# Mutating a nanobody against a DUF1805-containing protein

Target, a DUF1805-containing protein or one domain of it: MIEKKINFKNGVVTGYEIELPKTKLILARADKGFVMCGFLNILAADKFGEAACVVKGVSTIEDLLSGKIVEVSKSAEDLGVKTEMTGMAALEKFM

Starting nanobody, numbered sequentially along its chain: QVQLQESGGGLVQPGGSLRLSCAASGTDSRLKFMGWYRQAPGKERELVASIDPDGLIAYAESVEGRFTISRDNVKNTLYLQMNSLKPEDTAMYYCRDLIRKSWGQGTQVTVSS

Backbone model:
Amino acid sequence: MIEKKINFKNGVVTGYEIELPKTKLILARADKGFVMCGFLNILAADKFGEAACVVKGVSTIEDLLSGKIVEVSKSAEDLGVKTEMTGMAALEKFM
Amino acid sequence: QVQLQESGGGLVQPGGSLRLSCAASGTDSRLKFMGWYRQAPGKERELVASIDPDGLIAYAESVEGRFTISRDNVKNTLYLQMNSLKPEDTAMYYCRDLIRKSWGQGTQVTVSS
């Protein structure tokens, strides 16, 4: 399991890579929300009021940062996150 | 279709400074989401700093406060100012376009007491 801390101007992002038998789970979180790989169920995030969003086709934490948001929970939308933003831009909104 | 070429590496004493440059060229050389990576012997490449198209910047914890990423969009050149260098900063440094998934050839930085 890999854990990395990444310093943004306005806060710290913690990234995780968890190896599964065939793939990885990849997530990056800030204070108010997180960006995750395509394993994220956005309906579950909405149910719990989590500010969450999805980047698909990722194999590293850095892929989440540069990748394009394709799904956004309601709470993440309320924080100003939209599809087509980068994961990095979303994490800045989650500070 | 971008080619990336790093320069500015070298041998420096602990506490010293170096400025790395990465020139982008090719048919579409505009800088997009860019980053500096490094790879020490026997280790995986790690992201050191990144800058997105809107100028948002992030740093690895290990270099916070010592390294500064910047870019010149007119010259299509990415920079890494490295201050207060330590022996553990010794590595091959690579420029990467994280959107096009392109790598430069690398430039060696050696910090030796």

All structures and binding outcomes here are computed predictions, untested by experiment.

## 1. Y59W/L98T/I99F

Upon Y59W/L98T/I99F, the complex was predicted to form more readily, and this candidate became the parent. In CDR2, Trp59 kept the tyrosine's backbone hydrogen bond to target Asn7 and added packing against Asn7, Phe8 and Lys9. In CDR3, Thr98 still touched target Ser66, while Phe99 reached beyond it to Thr86. Framework Glu64 gained a hydrogen bond to target Asn7. The larger rings plausibly covered more surface, though no mutation could be credited alone.

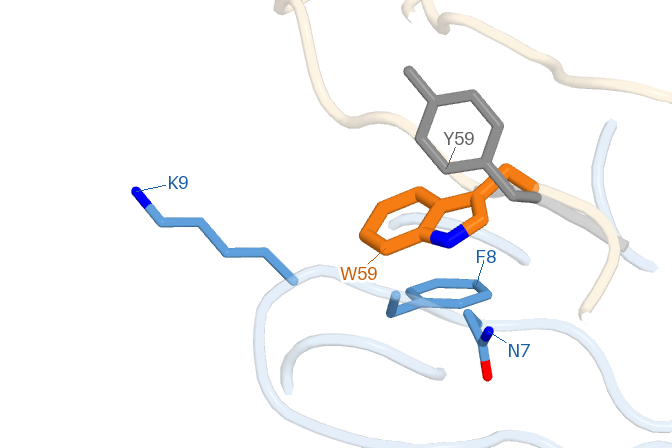
Y59W beside target Asn7, Phe8 and Lys9, with the old side chain gray, the new one orange and target residues blue. Throughout, dashed lines are the polar contacts of just the one model drawn; the text follows the consensus of the predictions, so the two can differ.

## 2. F99N

Given F99N, predicted binding stayed about level, and the parent was kept. Asn99 traded the ring's packing on target Ser66 and Thr86 for a hydrogen bond to the Ser66 backbone, apparently an even exchange.

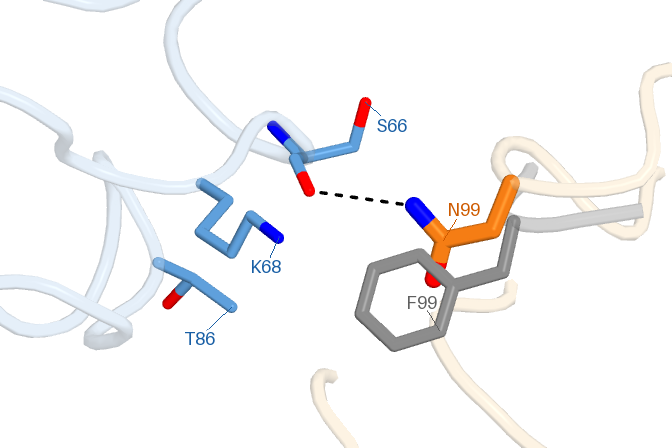
F99N with target Ser66, Lys68 and Thr86.

## 3. W59Q

The modelled interaction suffered with W59Q, so tryptophan stayed. Gln59 preserved the backbone hydrogen bond to target Asn7 but lost the packing along Asn7, Phe8 and Lys9. This suggested that the broad indole ring contributed something beyond the backbone pairing.

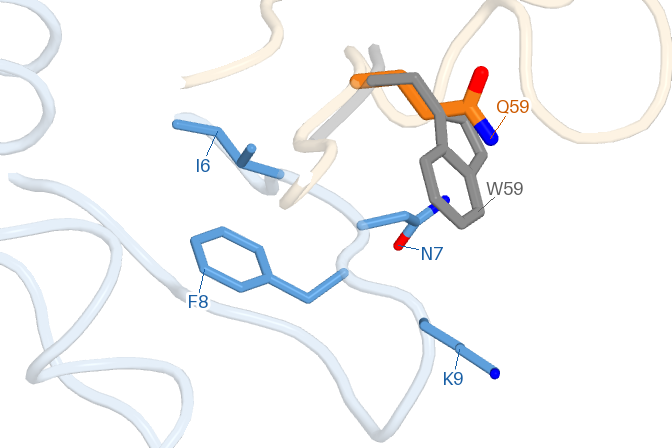
W59Q against target Ile6 through Lys9.

## 4. F33Y/T98L/F99S

Our model estimated that F33Y/T98L/F99S greatly diminished binding. In CDR1, Phe33 had packed on target Leu65, Ser66, Thr86 and Met88; Tyr33 lost Leu65. Leu98 still met target Ser66, but Ser99 made no lasting contact. A hydroxyl may have suited the largely nonpolar patch poorly, although the shortened residue 99 could share the blame.

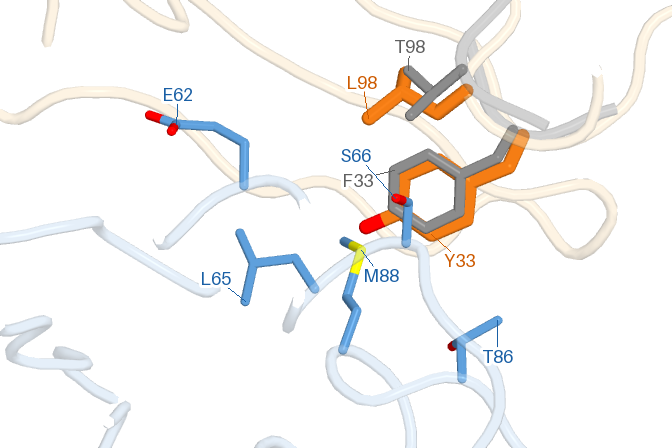
F33Y and T98L near target Glu62, Leu65, Ser66, Thr86 and Met88.

## 5. F33M/I57A/F99I

The predicted affinity of F33M/I57A/F99I roughly equalled that of the parent, which was retained. Met33 reached the same four target residues as phenylalanine, suggesting that a flexible hydrophobic chain could replace the ring. Position 57 in CDR2 only grazed the target before and after, and Ile99 gave up target Thr86 and hardly reached Ser66.

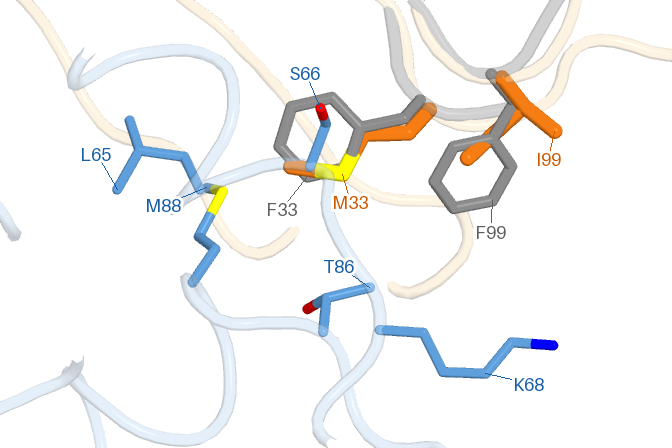
F33M and F99I with target Leu65, Ser66, Thr86 and Met88.

## 6. L56R/T98N

With L56R/T98N, the modelled complex formed more readily, and both mutations were carried forward. In CDR2, Arg56 kept leucine's packing on the target helix at Met88, Ala89 and Glu92, and added a salt bridge to Glu92. Asn98 touched target Ser66 as threonine had. The charge pair was the likelier source of the gain, since arginine offers both a hydrocarbon stem and a positive tip, but it was not tested alone.

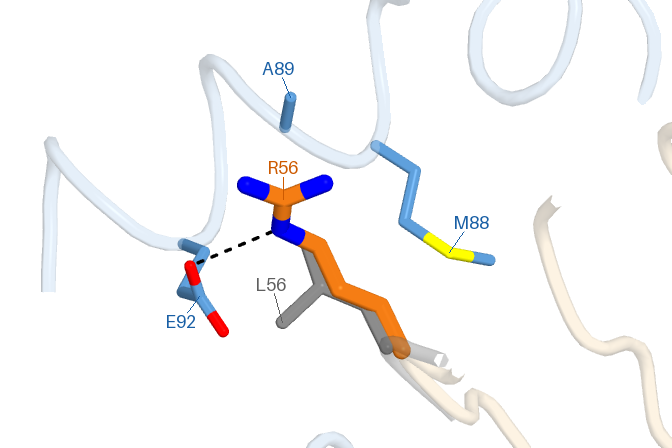
L56R beside target Met88, Ala89 and Glu92.

## 7. F33Y/S50R/A58R

Given F33Y/S50R/A58R, predicted binding dropped sharply, and no reliable binding mode emerged. In the parent's CDR2, Ser50 lay just within reach of target Leu65 and Met88, and Ala58 rested on Phe8. Two long, charged side chains probably fitted badly among these nonpolar residues, and Tyr33 may have added to the difficulty.

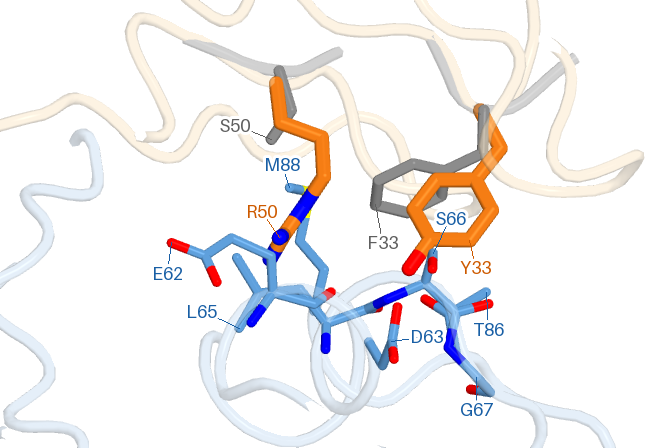
F33Y and S50R, overlaid on the earlier pose, near target Glu62, Leu65, Ser66 and Met88.

## 8. N98S

The computed interaction benefited from N98S, which gave the new parent. Asn98 had packed against target Ser66, whereas the smaller serine only brushed it. No new contact accounted for the improvement.

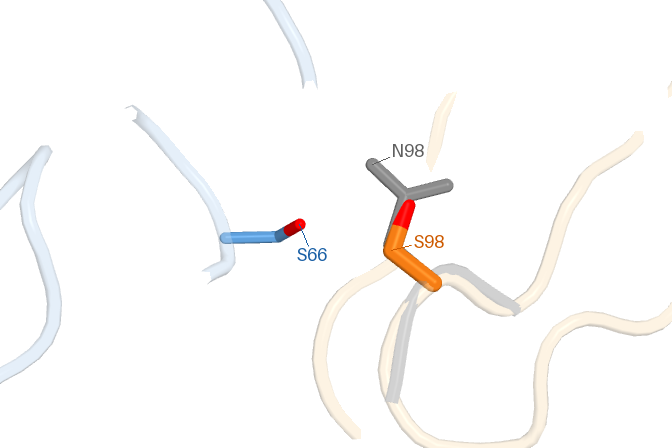
N98S beside target Ser66.

## 9. S98G

Our model estimated that S98G diminished binding, so serine remained. Gly98 was likewise only just in touch with target Ser66, and the distant contact between binder Glu61 and target Lys5 lapsed. Glycine may have loosened CDR3, but the local contacts offered no explanation.

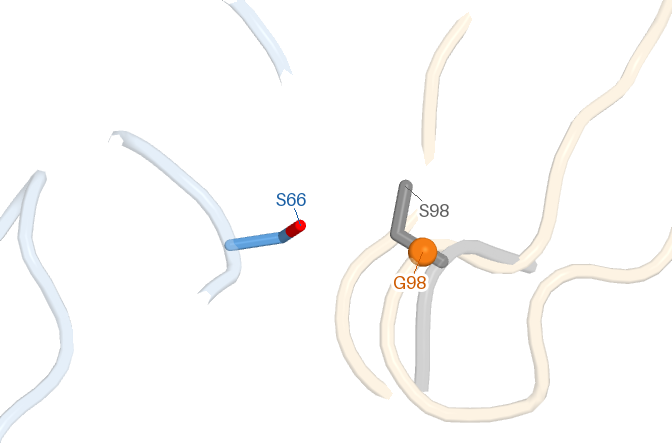
S98G beside target Ser66.

## 10. F33H

The affinity predicted for F33H trailed the parent's. His33 held target Ser66 and Met88 but lost Leu65 and Thr86, and binder Phe99 also slipped off Thr86. Considering that methionine had been tolerated, this site seemed to need nonpolar bulk more than an aromatic ring.

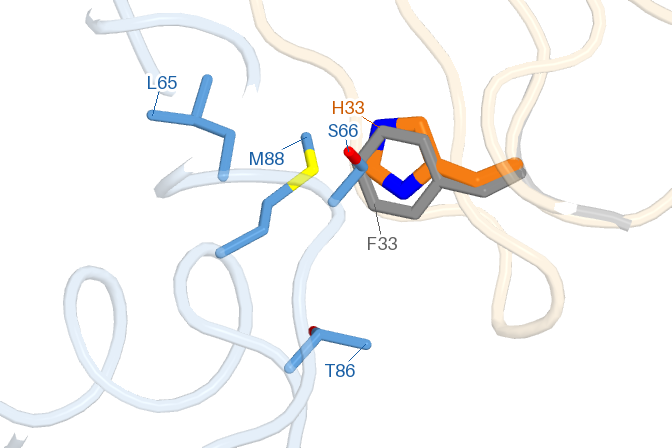
F33H with target Leu65, Ser66, Thr86 and Met88.

## 11. R56Y/A58M

Upon R56Y/A58M, the complex was predicted to form far less readily. Tyr56 still touched target Glu92 but lost the salt bridge and the packing on Met88 and Ala89. Met58 extended beyond target Phe8 to Ile6, Leu65 and Met88. Target Glu62 exchanged binder Leu47 for Arg96 and Ser98, hinting at a reseated interface whose new contacts did not repay the losses.

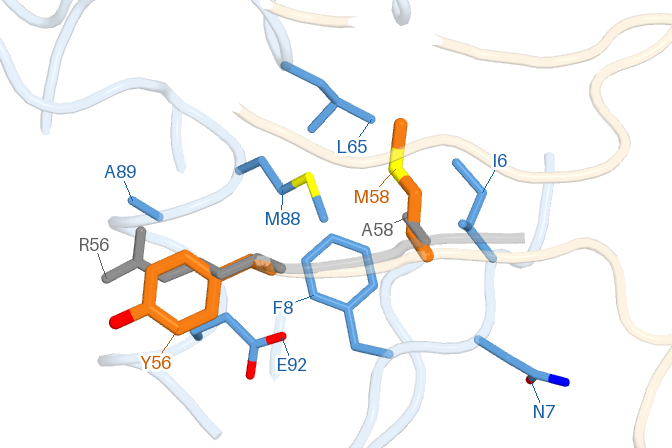
A58M and R56Y among target Ile6, Phe8, Leu65, Met88 and Glu92.

## 12. D52I/R56F/W59D

Computed binding fell steeply with D52I/R56F/W59D, and the model could not place the nanobody with confidence. The mutations replaced CDR2's Asp52, which had lain against target Met88, and removed both the positive partner for Glu92 and the ring covering Asn7 to Lys9. Their separate costs could not be resolved.

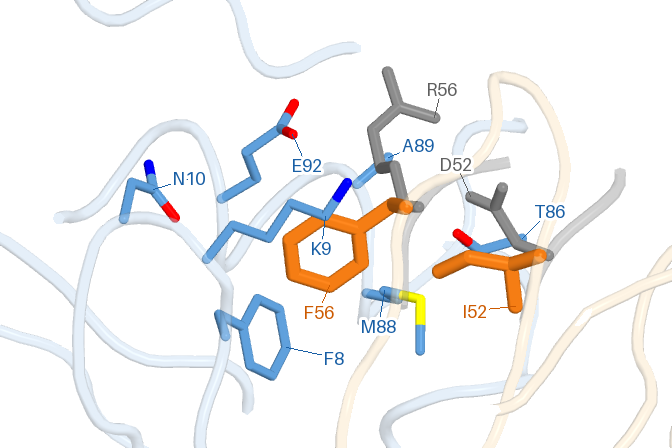
R56F and D52I, overlaid on the earlier pose, near target Thr86, Met88, Ala89 and Glu92.

## 13. D52G/A58V

The predicted interaction suffered with D52G/A58V. Gly52 nearly lost touch with target Met88, while Val58 added Ile6 and Met88 to its contact with Phe8. Binder Arg56 also came close to the like-charged target Lys93. Lost packing, crowding or repulsion could each have contributed.

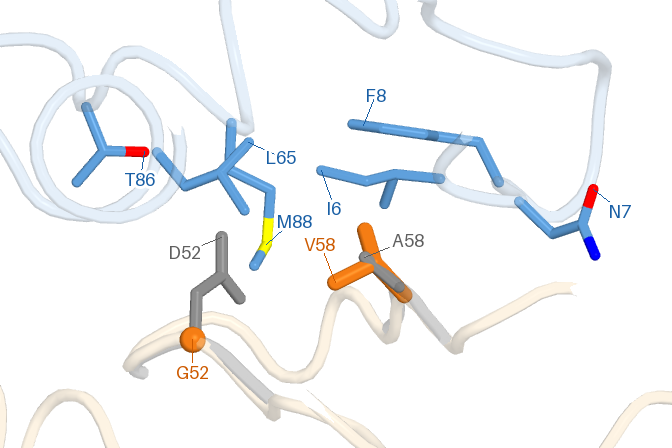
A58V and D52G with target Ile6, Phe8, Leu65 and Met88.

## 14. F33L/D52T

Our model estimated that F33L/D52T severely diminished binding, and it found no dependable pose. Both original residues had packed on target Met88. Leucine preserved the nonpolar character of position 33, so either its shape was unsuitable or the loss of Asp52 was costly.

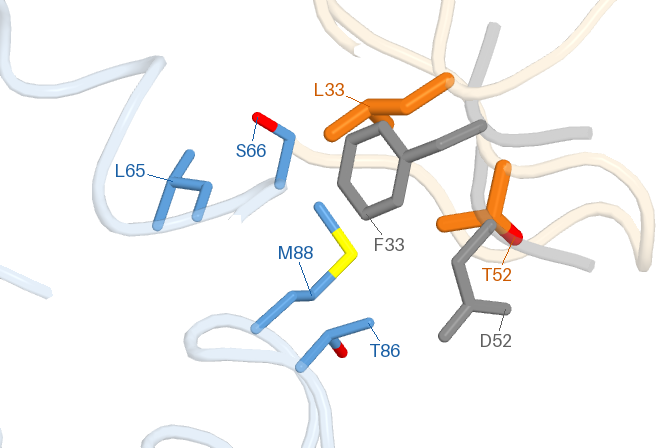
F33L and D52T near target Leu65, Ser66, Thr86 and Met88.

## 15. F33H/W59Y/F99I

The computed affinity of F33H/W59Y/F99I fell far short of the parent's. His33 again lost target Leu65 and Thr86. Tyr59 kept only the backbone hydrogen bond to target Asn7, and Ile99 left Thr86 and merely skimmed Ser66. Thinner packing on both the helical patch and the strand probably compounded the damage.

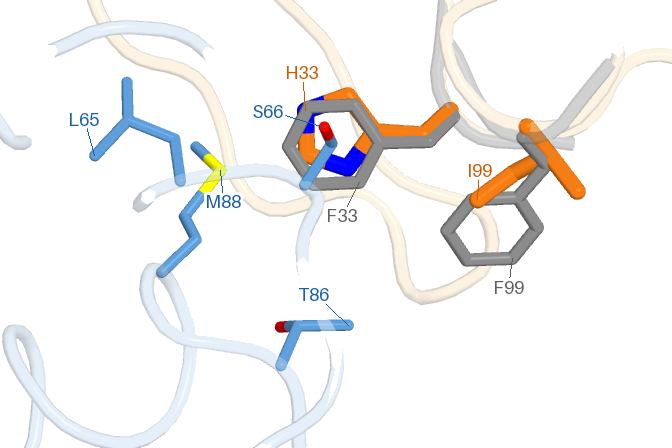
F33H and F99I with target Leu65, Ser66, Thr86 and Met88.

## 16. F33D/R56P/I57K

With F33D/R56P/I57K, the modelled complex formed much less readily. Asp33 made no stable contact, Pro56 abandoned the target helix, and Lys57 lay on target Met88 and Glu92, whereas isoleucine had touched Lys9. The nanobody shifted, bringing its framework Glu44 near target Glu17, Lys24 and Thr60. Losing hydrophobic packing and the salt bridge together probably unseated it.

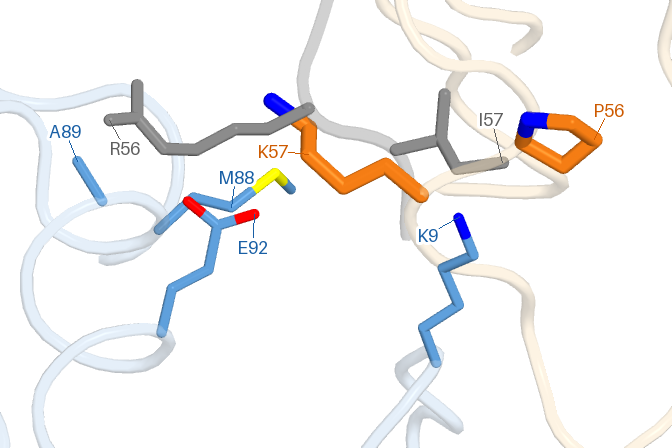
I57K and R56P near target Lys9, Met88, Ala89 and Glu92.

## 17. D52W/S98H

Given D52W/S98H, predicted binding dropped heavily, leaving no credible arrangement of the two proteins. Rings replaced small side chains beside target Met88 and Ser66. Tryptophan may have been too bulky for position 52, but histidine's part was not separated.

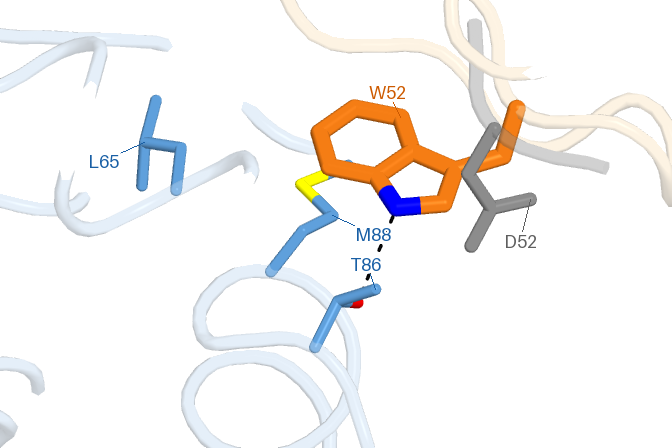
D52W near target Leu65, Thr86 and Met88.

## 18. R56K

The modelled interaction suffered with R56K. Lys56 retained the salt bridge to target Glu92 and the packing on Ala89, but lost Met88. Positive charge alone therefore seemed insufficient, and arginine's longer, flat-tipped side chain probably covered the helix better.

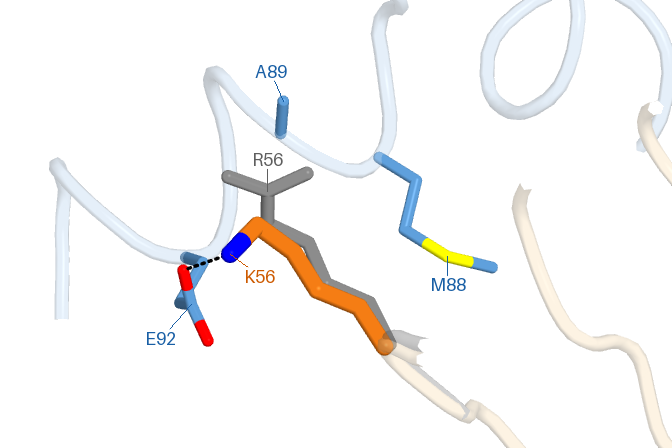
R56K beside target Met88, Ala89 and Glu92.

## 19. A58L

Our model estimated that A58L diminished binding, and alanine was kept. Leu58 touched target Ile6, Leu65 and Met88 as well as Phe8, yet the added contacts brought no benefit. Every candidate with a larger residue here had fared worse, suggesting a space that alanine already filled adequately.

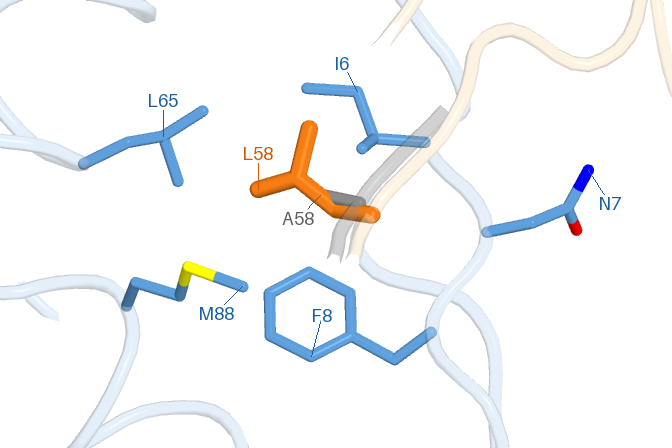
A58L among target Ile6, Phe8, Leu65 and Met88.

## The resulting design and what the target favors

Candidate 8 was the best overall. It carried L56R/Y59W/L98S/I99F relative to the start, with far better predicted binding and a confidently modelled interface.

Its sequence: QVQLQESGGGLVQPGGSLRLSCAASGTDSRLKFMGWYRQAPGKERELVASIDPDGRIAWAESVEGRFTISRDNVKNTLYLQMNSLKPEDTAMYYCRDSFRKSWGQGTQVTVSS

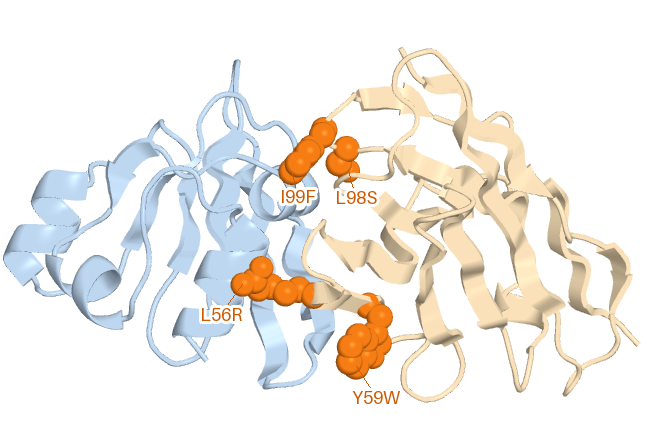
The final complex, with the target pale blue, the binder pale orange and the mutated side chains as orange spheres.

The predictions favored an interface carried by binder positions 33, 56 and 59. Position 33 needed a sizeable nonpolar side chain over target Leu65, Ser66, Thr86 and Met88: phenylalanine or possibly methionine. Position 56 did best with arginine, which both packed on the helix and paired with target Glu92. Position 59 did best with tryptophan, lying along target Asn7 to Lys9 while its backbone bonded to Asn7. Framework residues added contacts, with Tyr37 and Leu47 on target Glu62, Glu61 on target Lys5, and Glu64 on target Asn7.

Elsewhere in the binder, the predictions favored alanine at 58 and serine at 98, while position 99 accepted either phenylalanine or asparagine. Asp52 appeared worth keeping, although it was never mutated alone. They argued against polar residues at 33, added bulk at 58, glycine at 98, and replacing Arg56 even with lysine.